# Minibinder variants against a cyanobacterial serine/threonine protein kinase

The target is a serine/threonine protein kinase from Cyanobacteriota.

Target sequence: MKIPTRFPTLVGISLLTTALLACSASPPSTPPTPPETPASQTDPATPSGWADLLGPVSAPPEWQVEPCVNAVLLCVEADGELIGTVERFSHPISEVPMQGGLPLPEGSELDFLQAWVSDHYRVIEEDRQIADPALKFVGEAPVAISVGTLPGLRYDYTINHPNGALFDRGIGYVTTDGTMLYVFATGVISGDPSGSFSDEGLFETFLPHLNTIIQGLRL

Starting binder sequence: KREISPENFAYRLRQLFAEFKEENPDGSDEGFEKFKEKAEEFFSEFSDSLREFFDLFIELFDKLRK

This is the structural model for those sequences.
């Protein structure tokens, strides 16, 4: 249908390679697909950490937002004290269970992400209810938001005691480039400073800045 | 071995750390070593592919315990 990208120009990239065998009249068949990613090394296909992903910072005055020492965590400090983290997860699309090893069809990214959030909510609910079956899970309908330049979803859930008191709350952002699934997650556990954020008030204060940071990622 | 999403794995580690903090409000070295043993026992139920992720959280908790 579409714009013929008529990429003899893209095939033109191959001019560099075909010139090597100047004697070849028939185009050589390309070899089989390249080998799988080698085990146990950091190759370019390995997901990047916060140091590579973080773009412009947004934060309240006198807060600091920077990658933690490790690649998985973004550190949020207020007045020199660590008050929160944002966790990064990444998975090859081929390894996501609901995808069954199949490639993601072009144009299906948001539908896939919606399904992923629904499954993710189910997994979280099941996990929390193993510890306490009386806990009540509420997942909000995910909201479209760009993650860097990629289309993405923000998801927001609460887990409550039967009496309605908050047990925990989670917020995450999920996107894909068609090859990798990226998840950025944070939250708060009521009355427990060891959650991703130490305090619900500080967490609420940071949320608009987090949206800005997510939209500015180098993705 | 059992399967777990990395997100739920992180949540479970935070729960274990919260228990440690409740039992050890001063964040003692001896208490933290026992916590790490308990966390290793928990981790052993899951894929070794979570090892790097697990180690990063232990490092975070070591900073937070004080």
């Amino acid at each position: 249908m579409k714009i013929p990208t008529r990429f003899p120009t893209l095939v033109g990239i191959s001019l560099l390679t075909t010139a090597l065998l100047a004697c070849s009249a028939s185009p050589p068949s390309t070899p089989p697909t390249p080998p799988e990613t080698p085990a146990s090394q950091t190759d370019p296909a390995t997901p990047s950490g916060w140091a590579d992903l973080l773009g412009p910072v947004s934060a309240p005055p006198e807060w600091q937002v920077e990658p933690c020492v490790n690649a998985v965590l973004l550190c949020v400090e207020a007045d020199g004290e660590l008050i929160g983290t944002v966790e990064r997860f990444s998975h090859p699309i081929s390894e996501v269970p609901m995808q069954g090893g199949l490639p993601l069809p072009e144009g299906s990214e948001l539908d896939f992400l919606q399904a992923w959030v629904s499954d993710h909510y189910r997994v979280i609910e099941e996990d929390r209810q193993i510890a306490d079956p009386a806990l009540k899970f509420v997942g909000e309908a995910p909201v479209a938001i760009s993650v860097g330049t990629l289309p993405g979803l923000r998801y927001d859930y609460t887990i409550n005691h039967p009496n309605g008191a908050l047990f925990d709350r989670g917020i995450g952002y999920v996107t894909t480039d068609g090859t990798m699934l990226y998840v950025f997650a944070t939250g708060v556990i009521s009355g427990d400073p060891s959650g991703s954020f130490s305090d619900e008030g500080l967490f609420e204060t940071f949320l608009p800045h987090l949206n800005t940071i997510i939209q500015g990622l180098r993705l | 071995k059992r399967e777990i999403s990395p997100e739920n794995f992180a949540y479970r580690l935070r729960q274990l750390f919260a228990e440690f903090k409740e039992e050890n409000p001063d964040g003692s070295d001896e208490g933290f070593e026992k916590f790490k043993e308990k966390a290793e026992e928990f981790f052993s139920e899951f894929s070794d592919s979570l090892r790097e992720f697990f180690d990063l959280f232990i490092e975070l908790f070591d900073k937070l315990r004080k």

Every structure and binding outcome here comes from prediction, not measurement.

## 1. E7K and R12E

It would seem that E7K with R12E leaves predicted affinity far lower than that of the starting design, which remains the baseline. In the binder's first helix, Glu7 rests against target Phe89 and His120, and Arg12 forms a salt bridge with target Asp127. The mutant reverses both charges and cannot be placed reliably on the target. Repulsion between Glu12 and Asp127 is plausible, but the effects of the two substitutions cannot be separated.

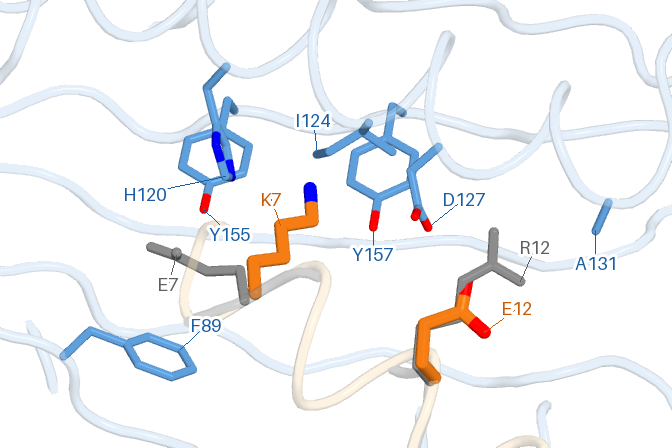
E7K and R12E overlaid on the baseline pose, with old side chains in gray, new ones in orange and target residues, including Phe89, His120 and Asp127, in blue. Here and below, any dashes link polar atoms that lie close in one sampled model; a bond that most other predictions lack is treated as absent in the text.

## 2. R14N

Looking at R14N, the computed binding verdict is unfavorable. Binder Arg14, in helix 1, forms a salt bridge with target Glu87, hydrogen-bonds to Thr85 and the backbone of Ser194 and Gly195, and lies along Gly195 and Ser196. The mutant has no dependable pose. Asparagine is polar, but it lacks the charge and is probably too short to span this site.

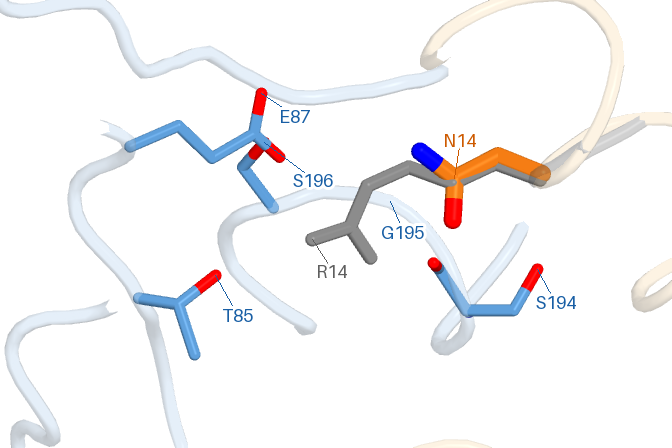
R14N overlaid on the baseline pose, near target Thr85, Glu87 and Ser194.

## 3. R14M

R14M gives a far worse predicted binder, with an uncertain placement. Methionine retains much of arginine's length but can neither pair with target Glu87 nor donate side-chain hydrogen bonds to the target's Ser194 loop. Reach alone appears insufficient.

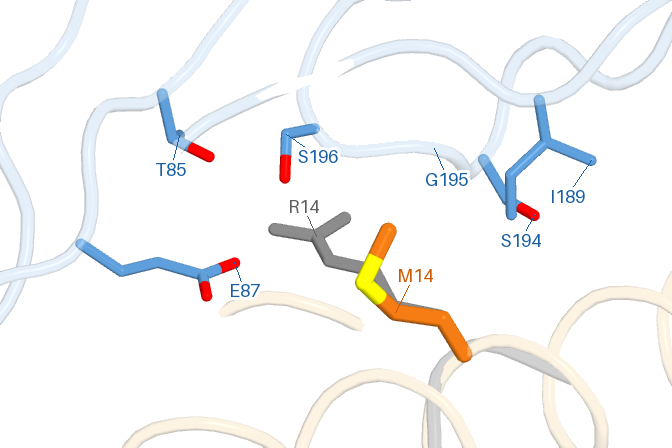
R14M overlaid on the baseline pose, near target Glu87, Ile189 and Ser194.

## 4. N8D

With N8D, affinity for the target is expected to decrease. Binder Asn8, in helix 1, sits against target Asp127. No trustworthy pose emerges for the mutant, but because aspartate is nearly the same size, the likely problem is a negative charge beside an acidic residue.

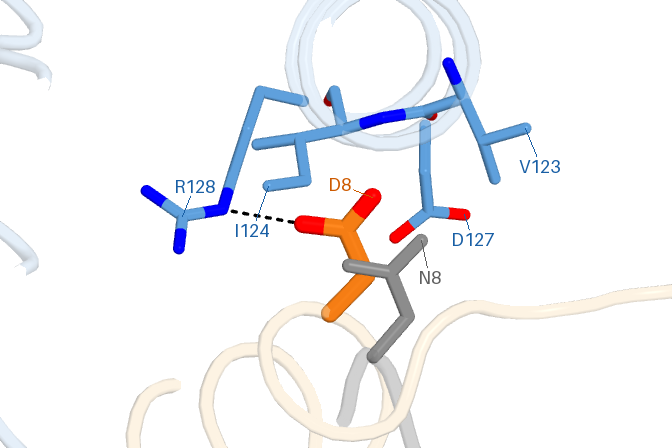
N8D with target Val123, Ile124, Asp127 and Arg128.

## 5. R14Y

R14Y appears to leave modelled affinity much lower, and the binding geometry is unresolved. Tyrosine replaces the flexible, charged arginine with a rigid ring and a hydroxyl. Like asparagine and methionine, it presumably cannot reproduce the network with target Thr85, Glu87 and the Ser194 loop.

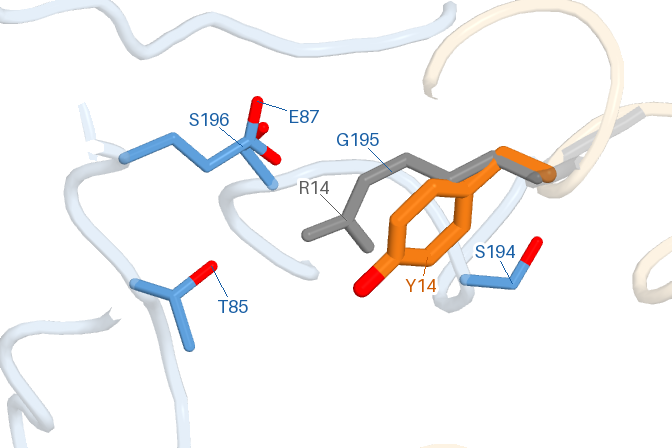
R14Y overlaid on the baseline pose, near target Thr85, Glu87 and Gly195.

## 6. E7M and N8A

For E7M with N8A, the predicted verdict is strongly unfavorable. In the baseline, binder Glu7 touches target Phe89 and His120, while binder Asn8 meets target Asp127. Removing both polar groups may suit this partly polar surface poorly, though there is no reliable mutant structure and neither substitution can be singled out.

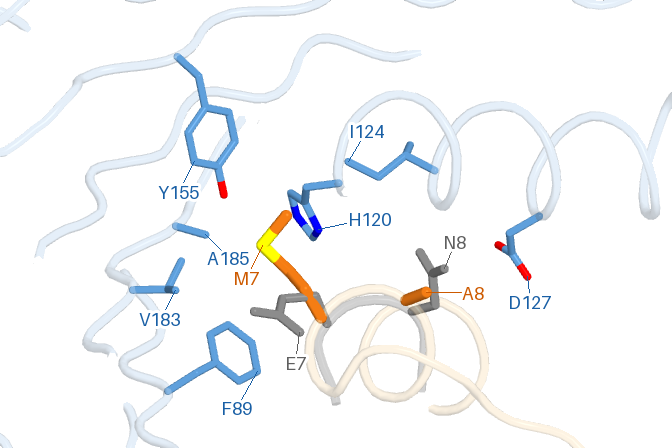
E7M and N8A with target Phe89, His120, Ile124 and Asp127.

## 7. L56S

L56S makes a far better binder in the prediction and becomes the baseline. Binder Leu56, in helix 3, leans on Asn70 in a target loop. Ser56 keeps that contact, adds a backbone hydrogen bond to Asn70 and also touches target Val72.

The binder shifts, and its Glu7 gains hydrogen bonds to target His120 and Tyr155 while leaving Phe89. Binder Tyr11 loses its hydrogen bond to target Arg128. The smaller side chain may let helix 3 settle closer to the loop, with effects across the interface.

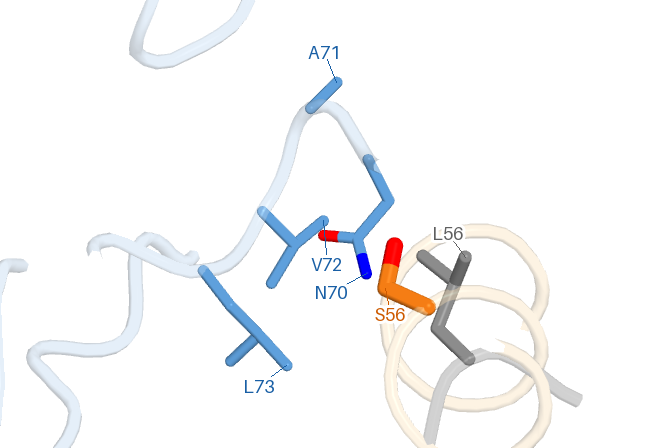
L56S with target Asn70, Ala71, Val72 and Leu73.

## 8. S5K

With S5K, predicted affinity drops sharply. Binder Ser5, in the loop before helix 1, only grazes target His120, Val123 and Ile124. Lys5 presses against His120 and Val123 and forms a salt bridge with target Asp119. In the shifted pose, binder Arg12 pairs with target Asp127, but binder Asn8 loses its hydrogen bonds to Asp127 and the Ile124 backbone. The new salt bridges apparently do not make up for the rearrangement.

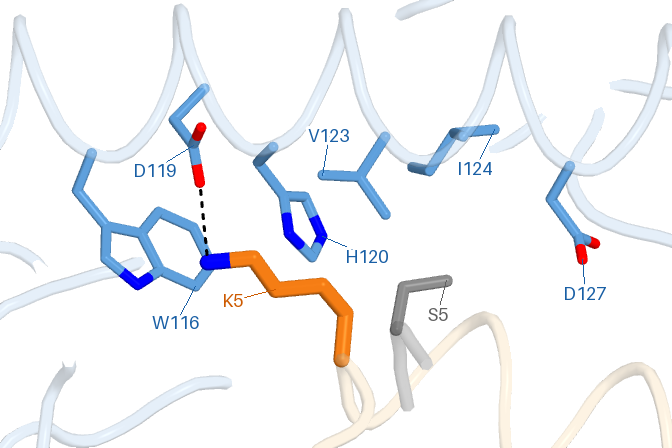
S5K with target Asp119, His120, Val123 and Ile124.

## 9. I4K

It would seem that I4K leaves computed affinity far lower. Ile4, in the same binder loop, rests on target Asp127, whereas Lys4 finds no lasting partner despite its complementary charge. Again binder Arg12 gains a salt bridge to Asp127 as binder Asn8 loses its hydrogen bonds. Isoleucine may help hold the start of helix 1 in place in this baseline.

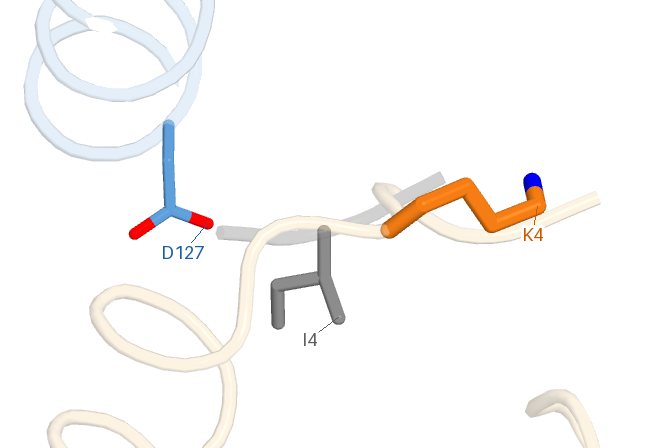
I4K with target Asp127.

## 10. L64W

Looking at L64W, the modelled binding verdict is unfavorable. Binder Leu64, near the end of helix 3, contacts target Leu82. Tryptophan keeps that contact and reaches target Ser194, but the binder moves and its Asn8 loses the hydrogen bonds to target Ile124 and Asp127. The bulky ring may disturb the overall fit more than its added contact is worth.

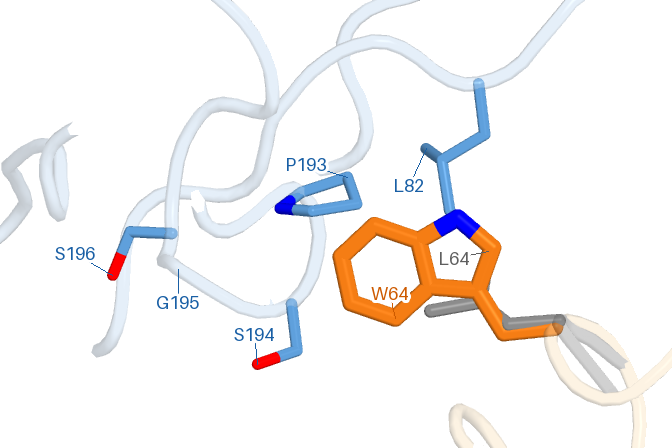
L64W near target Leu82 and Ser194, with the baseline overlaid on the mutant pose.

## 11. Y11F and Q15I

Y11F with Q15I yields a better predicted binder, and both helix 1 substitutions join L56S in the baseline. Binder Tyr11 lies against target Phe167 and Ile189, and Phe11 adds contact with target Arg128 and Asp168. Binder Gln15 has no persistent partner, while Ile15 meets target Leu10. Added nonpolar packing could explain the gain, but the pose is different and this mutant does not separate the contributions.

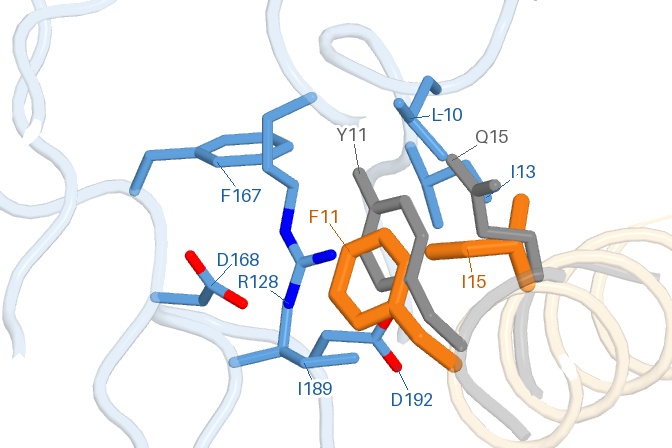
Y11F and Q15I near target Leu10, Arg128, Phe167 and Ile189, with the previous binder overlaid on the mutant pose.

## 12. K63I

In the event of K63I, affinity is expected to decrease. Binder Lys63, in helix 3, touches target Val69, but Ile63 makes no consistent contact. The pose shifts, and binder Phe53 parts from target Glu87. The shorter, branched side chain may lack the reach of lysine.

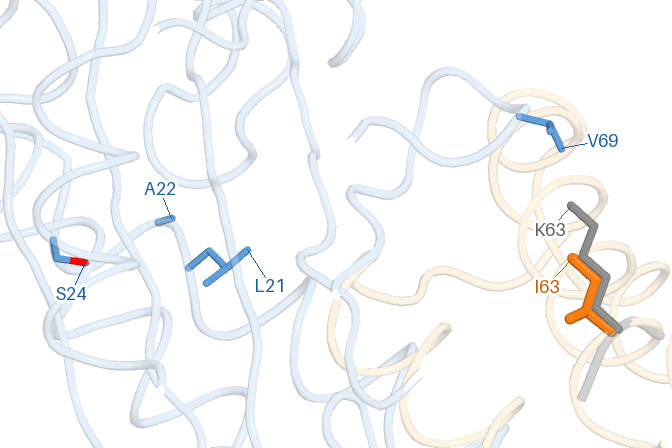
K63I with target Leu21, Ala22, Ser24 and Val69.

## 13. E7H and F11L

E7H with F11L appears to leave predicted affinity much lower, with no credible pose. Baseline Glu7 hydrogen-bonds to target His120, Tyr155 and Tyr157, and binder Phe11 nestles among target Arg128, Phe167, Asp168 and Ile189. Histidine may disrupt the polar network and leucine may underfill the aromatic site, so either or both could be responsible.

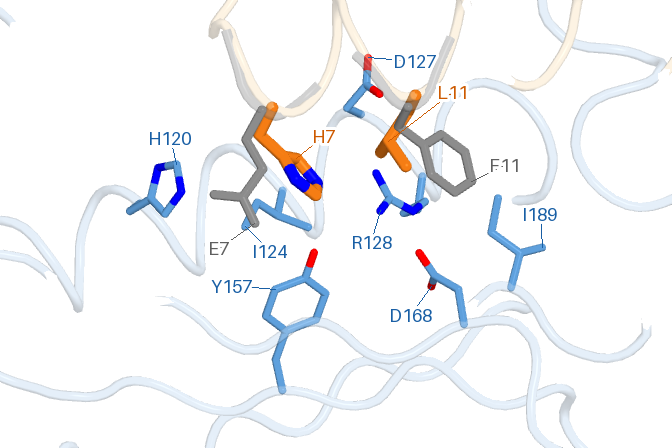
E7H and F11L overlaid on the baseline pose, near target His120, Arg128, Tyr157 and Ile189.

## 14. F53Y

For F53Y, the computed binding verdict is favorable, and the substitution is carried into the baseline. Binder Phe53, in helix 3, contacts target Val72, Glu87 and Phe89. Tyr53 stays against Val72 and Phe89 and adds a hydrogen bond to the backbone of target Ser90, suggesting that the hydroxyl suits a strand backbone beside a nonpolar patch.

As the pose adjusts, binder Glu52 forms a salt bridge with target Arg88, and binder Ala10 meets Phe89. Binder Glu7 trades its hydrogen bonds with target His120, Tyr155 and Tyr157 for bonding to His91.

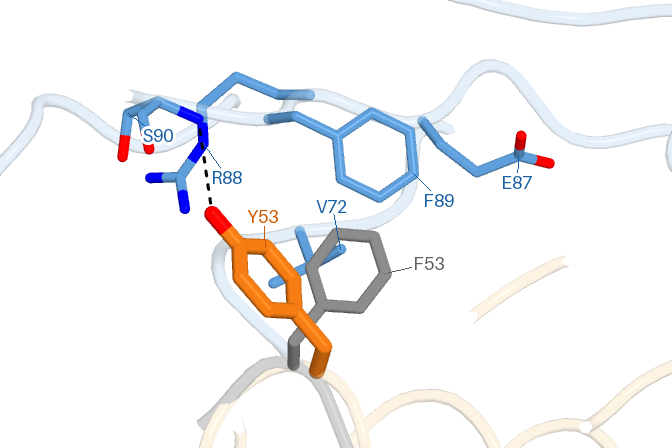
F53Y with target Val72, Glu87, Arg88, Phe89 and Ser90.

## 15. I4H and E7M

I4H with E7M produces a worse modelled binder. At binder position 4, neither isoleucine nor histidine now holds a stable target contact. Binder Met7 keeps the packing against target Phe89 and His120 and extends to Trp116 and Val183, but gives up glutamate's hydrogen bond to His91. That loss may outweigh the extra packing, although an effect of His4 cannot be excluded.

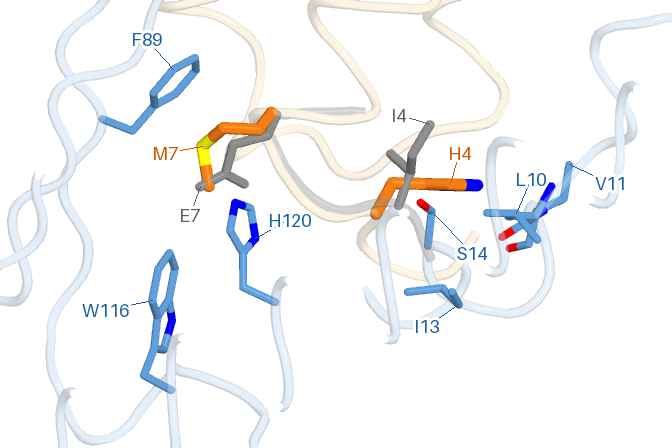
I4H and E7M with target Leu10, Phe89, Trp116 and His120, the baseline overlaid on the mutant pose.

## 16. F57W

With F57W, affinity is predicted to fall steeply. Both rings at this helix 3 position contact target Leu73 and Glu87, and the losses appear in helix 1. Binder Glu7 and Arg14 lose hydrogen bonds to target His91 and the Gly195 backbone, respectively, and binder Ala10 leaves target Phe89. The larger ring probably pushes the binder out of alignment.

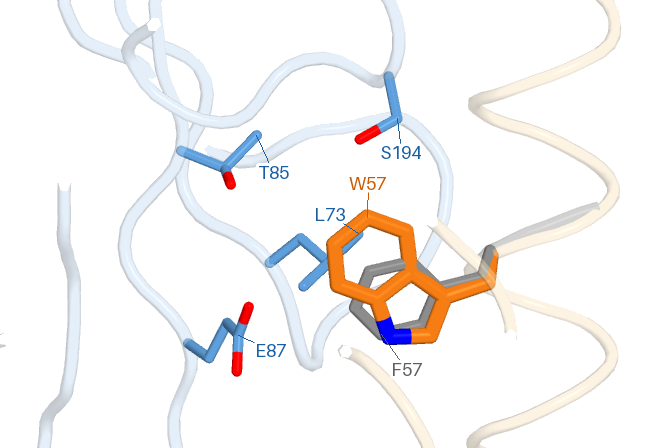
F57W near target Leu73, Thr85 and Glu87, with the baseline overlaid on the mutant pose.

## 17. K63L

It would seem that K63L leaves computed affinity about where it was, so the baseline keeps lysine. Binder Lys63 now only brushes target Glu77 and Leu82, and Leu63 is similarly marginal against Leu82. The position looks peripheral in this pose, unlike in the baseline used for K63I, where it had a contact with target Val69 to lose.

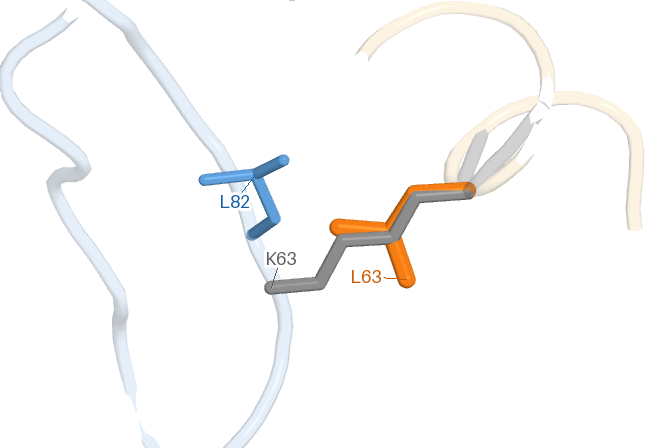
K63L near target Leu82, with the baseline overlaid on the mutant pose.

## 18. F11Y

Looking at F11Y, the predicted binding verdict is neutral, and binder Phe11 stays. Tyrosine retains contact with target Arg128 and Ile189 and hydrogen-bonds to Asp168, but no longer lies against Phe167. Either ring seems acceptable. This hints that Q15I mattered in the earlier paired gain, though the baseline has since changed.

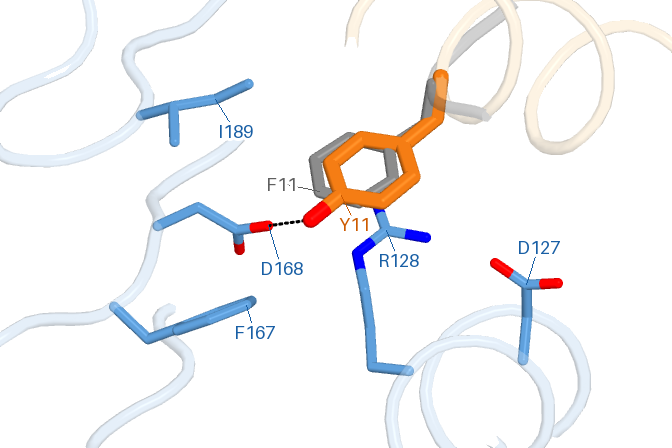
F11Y with target Arg128, Phe167, Asp168 and Ile189.

## The best design and what the target wants

The best design overall is mutant 14, which carries Y11F, Q15I, F53Y and L56S. It has a confidently modelled interface and is predicted to bind far better than the starting design.

Final binder sequence: KREISPENFAFRLRILFAEFKEENPDGSDEGFEKFKEKAEEFFSEFSDSLREYFDSFIELFDKLRK

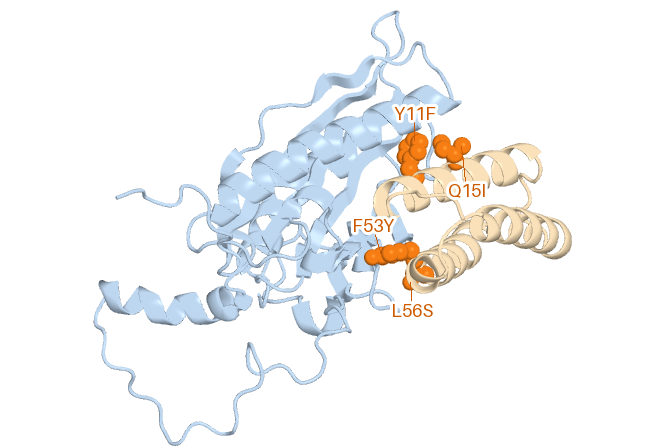
The whole final complex, with the target in pale blue, the binder in pale orange and the side chains that differ from the start as orange spheres.

On binder helix 1, the predictions favor arginine at position 14, linking target Glu87, Thr85 and the Ser194 loop; asparagine, methionine and tyrosine all fall short. Position 11 suits phenylalanine or tyrosine against target Arg128 and Ile189. Near target Asp127, neutral Asn8 is preferred to aspartate. Binder Glu7 beside target His91 and His120, and binder Arg12 opposite Asp127, also look worth keeping, although the evidence comes from paired substitutions. That caveat extends to binder Ile15, whose contact with target Leu10 does not persist in the final model.

On helix 3, the predictions favor a small serine at position 56 against the target's Asn70 loop, and tyrosine at 53 to cover target Val72 and Phe89 while bonding to the Ser90 backbone. Binder Phe57, Leu60 and Leu64 supply nonpolar packing along the target strands bearing Leu73 and Leu82.

The predictions disfavor tryptophan at binder positions 57 and 64, lysine at 4 and 5, and isoleucine at 63. Several of these mutants gain a local contact while losing hydrogen bonds elsewhere, so the favored side chains are those that fit their own site and leave both helices well seated.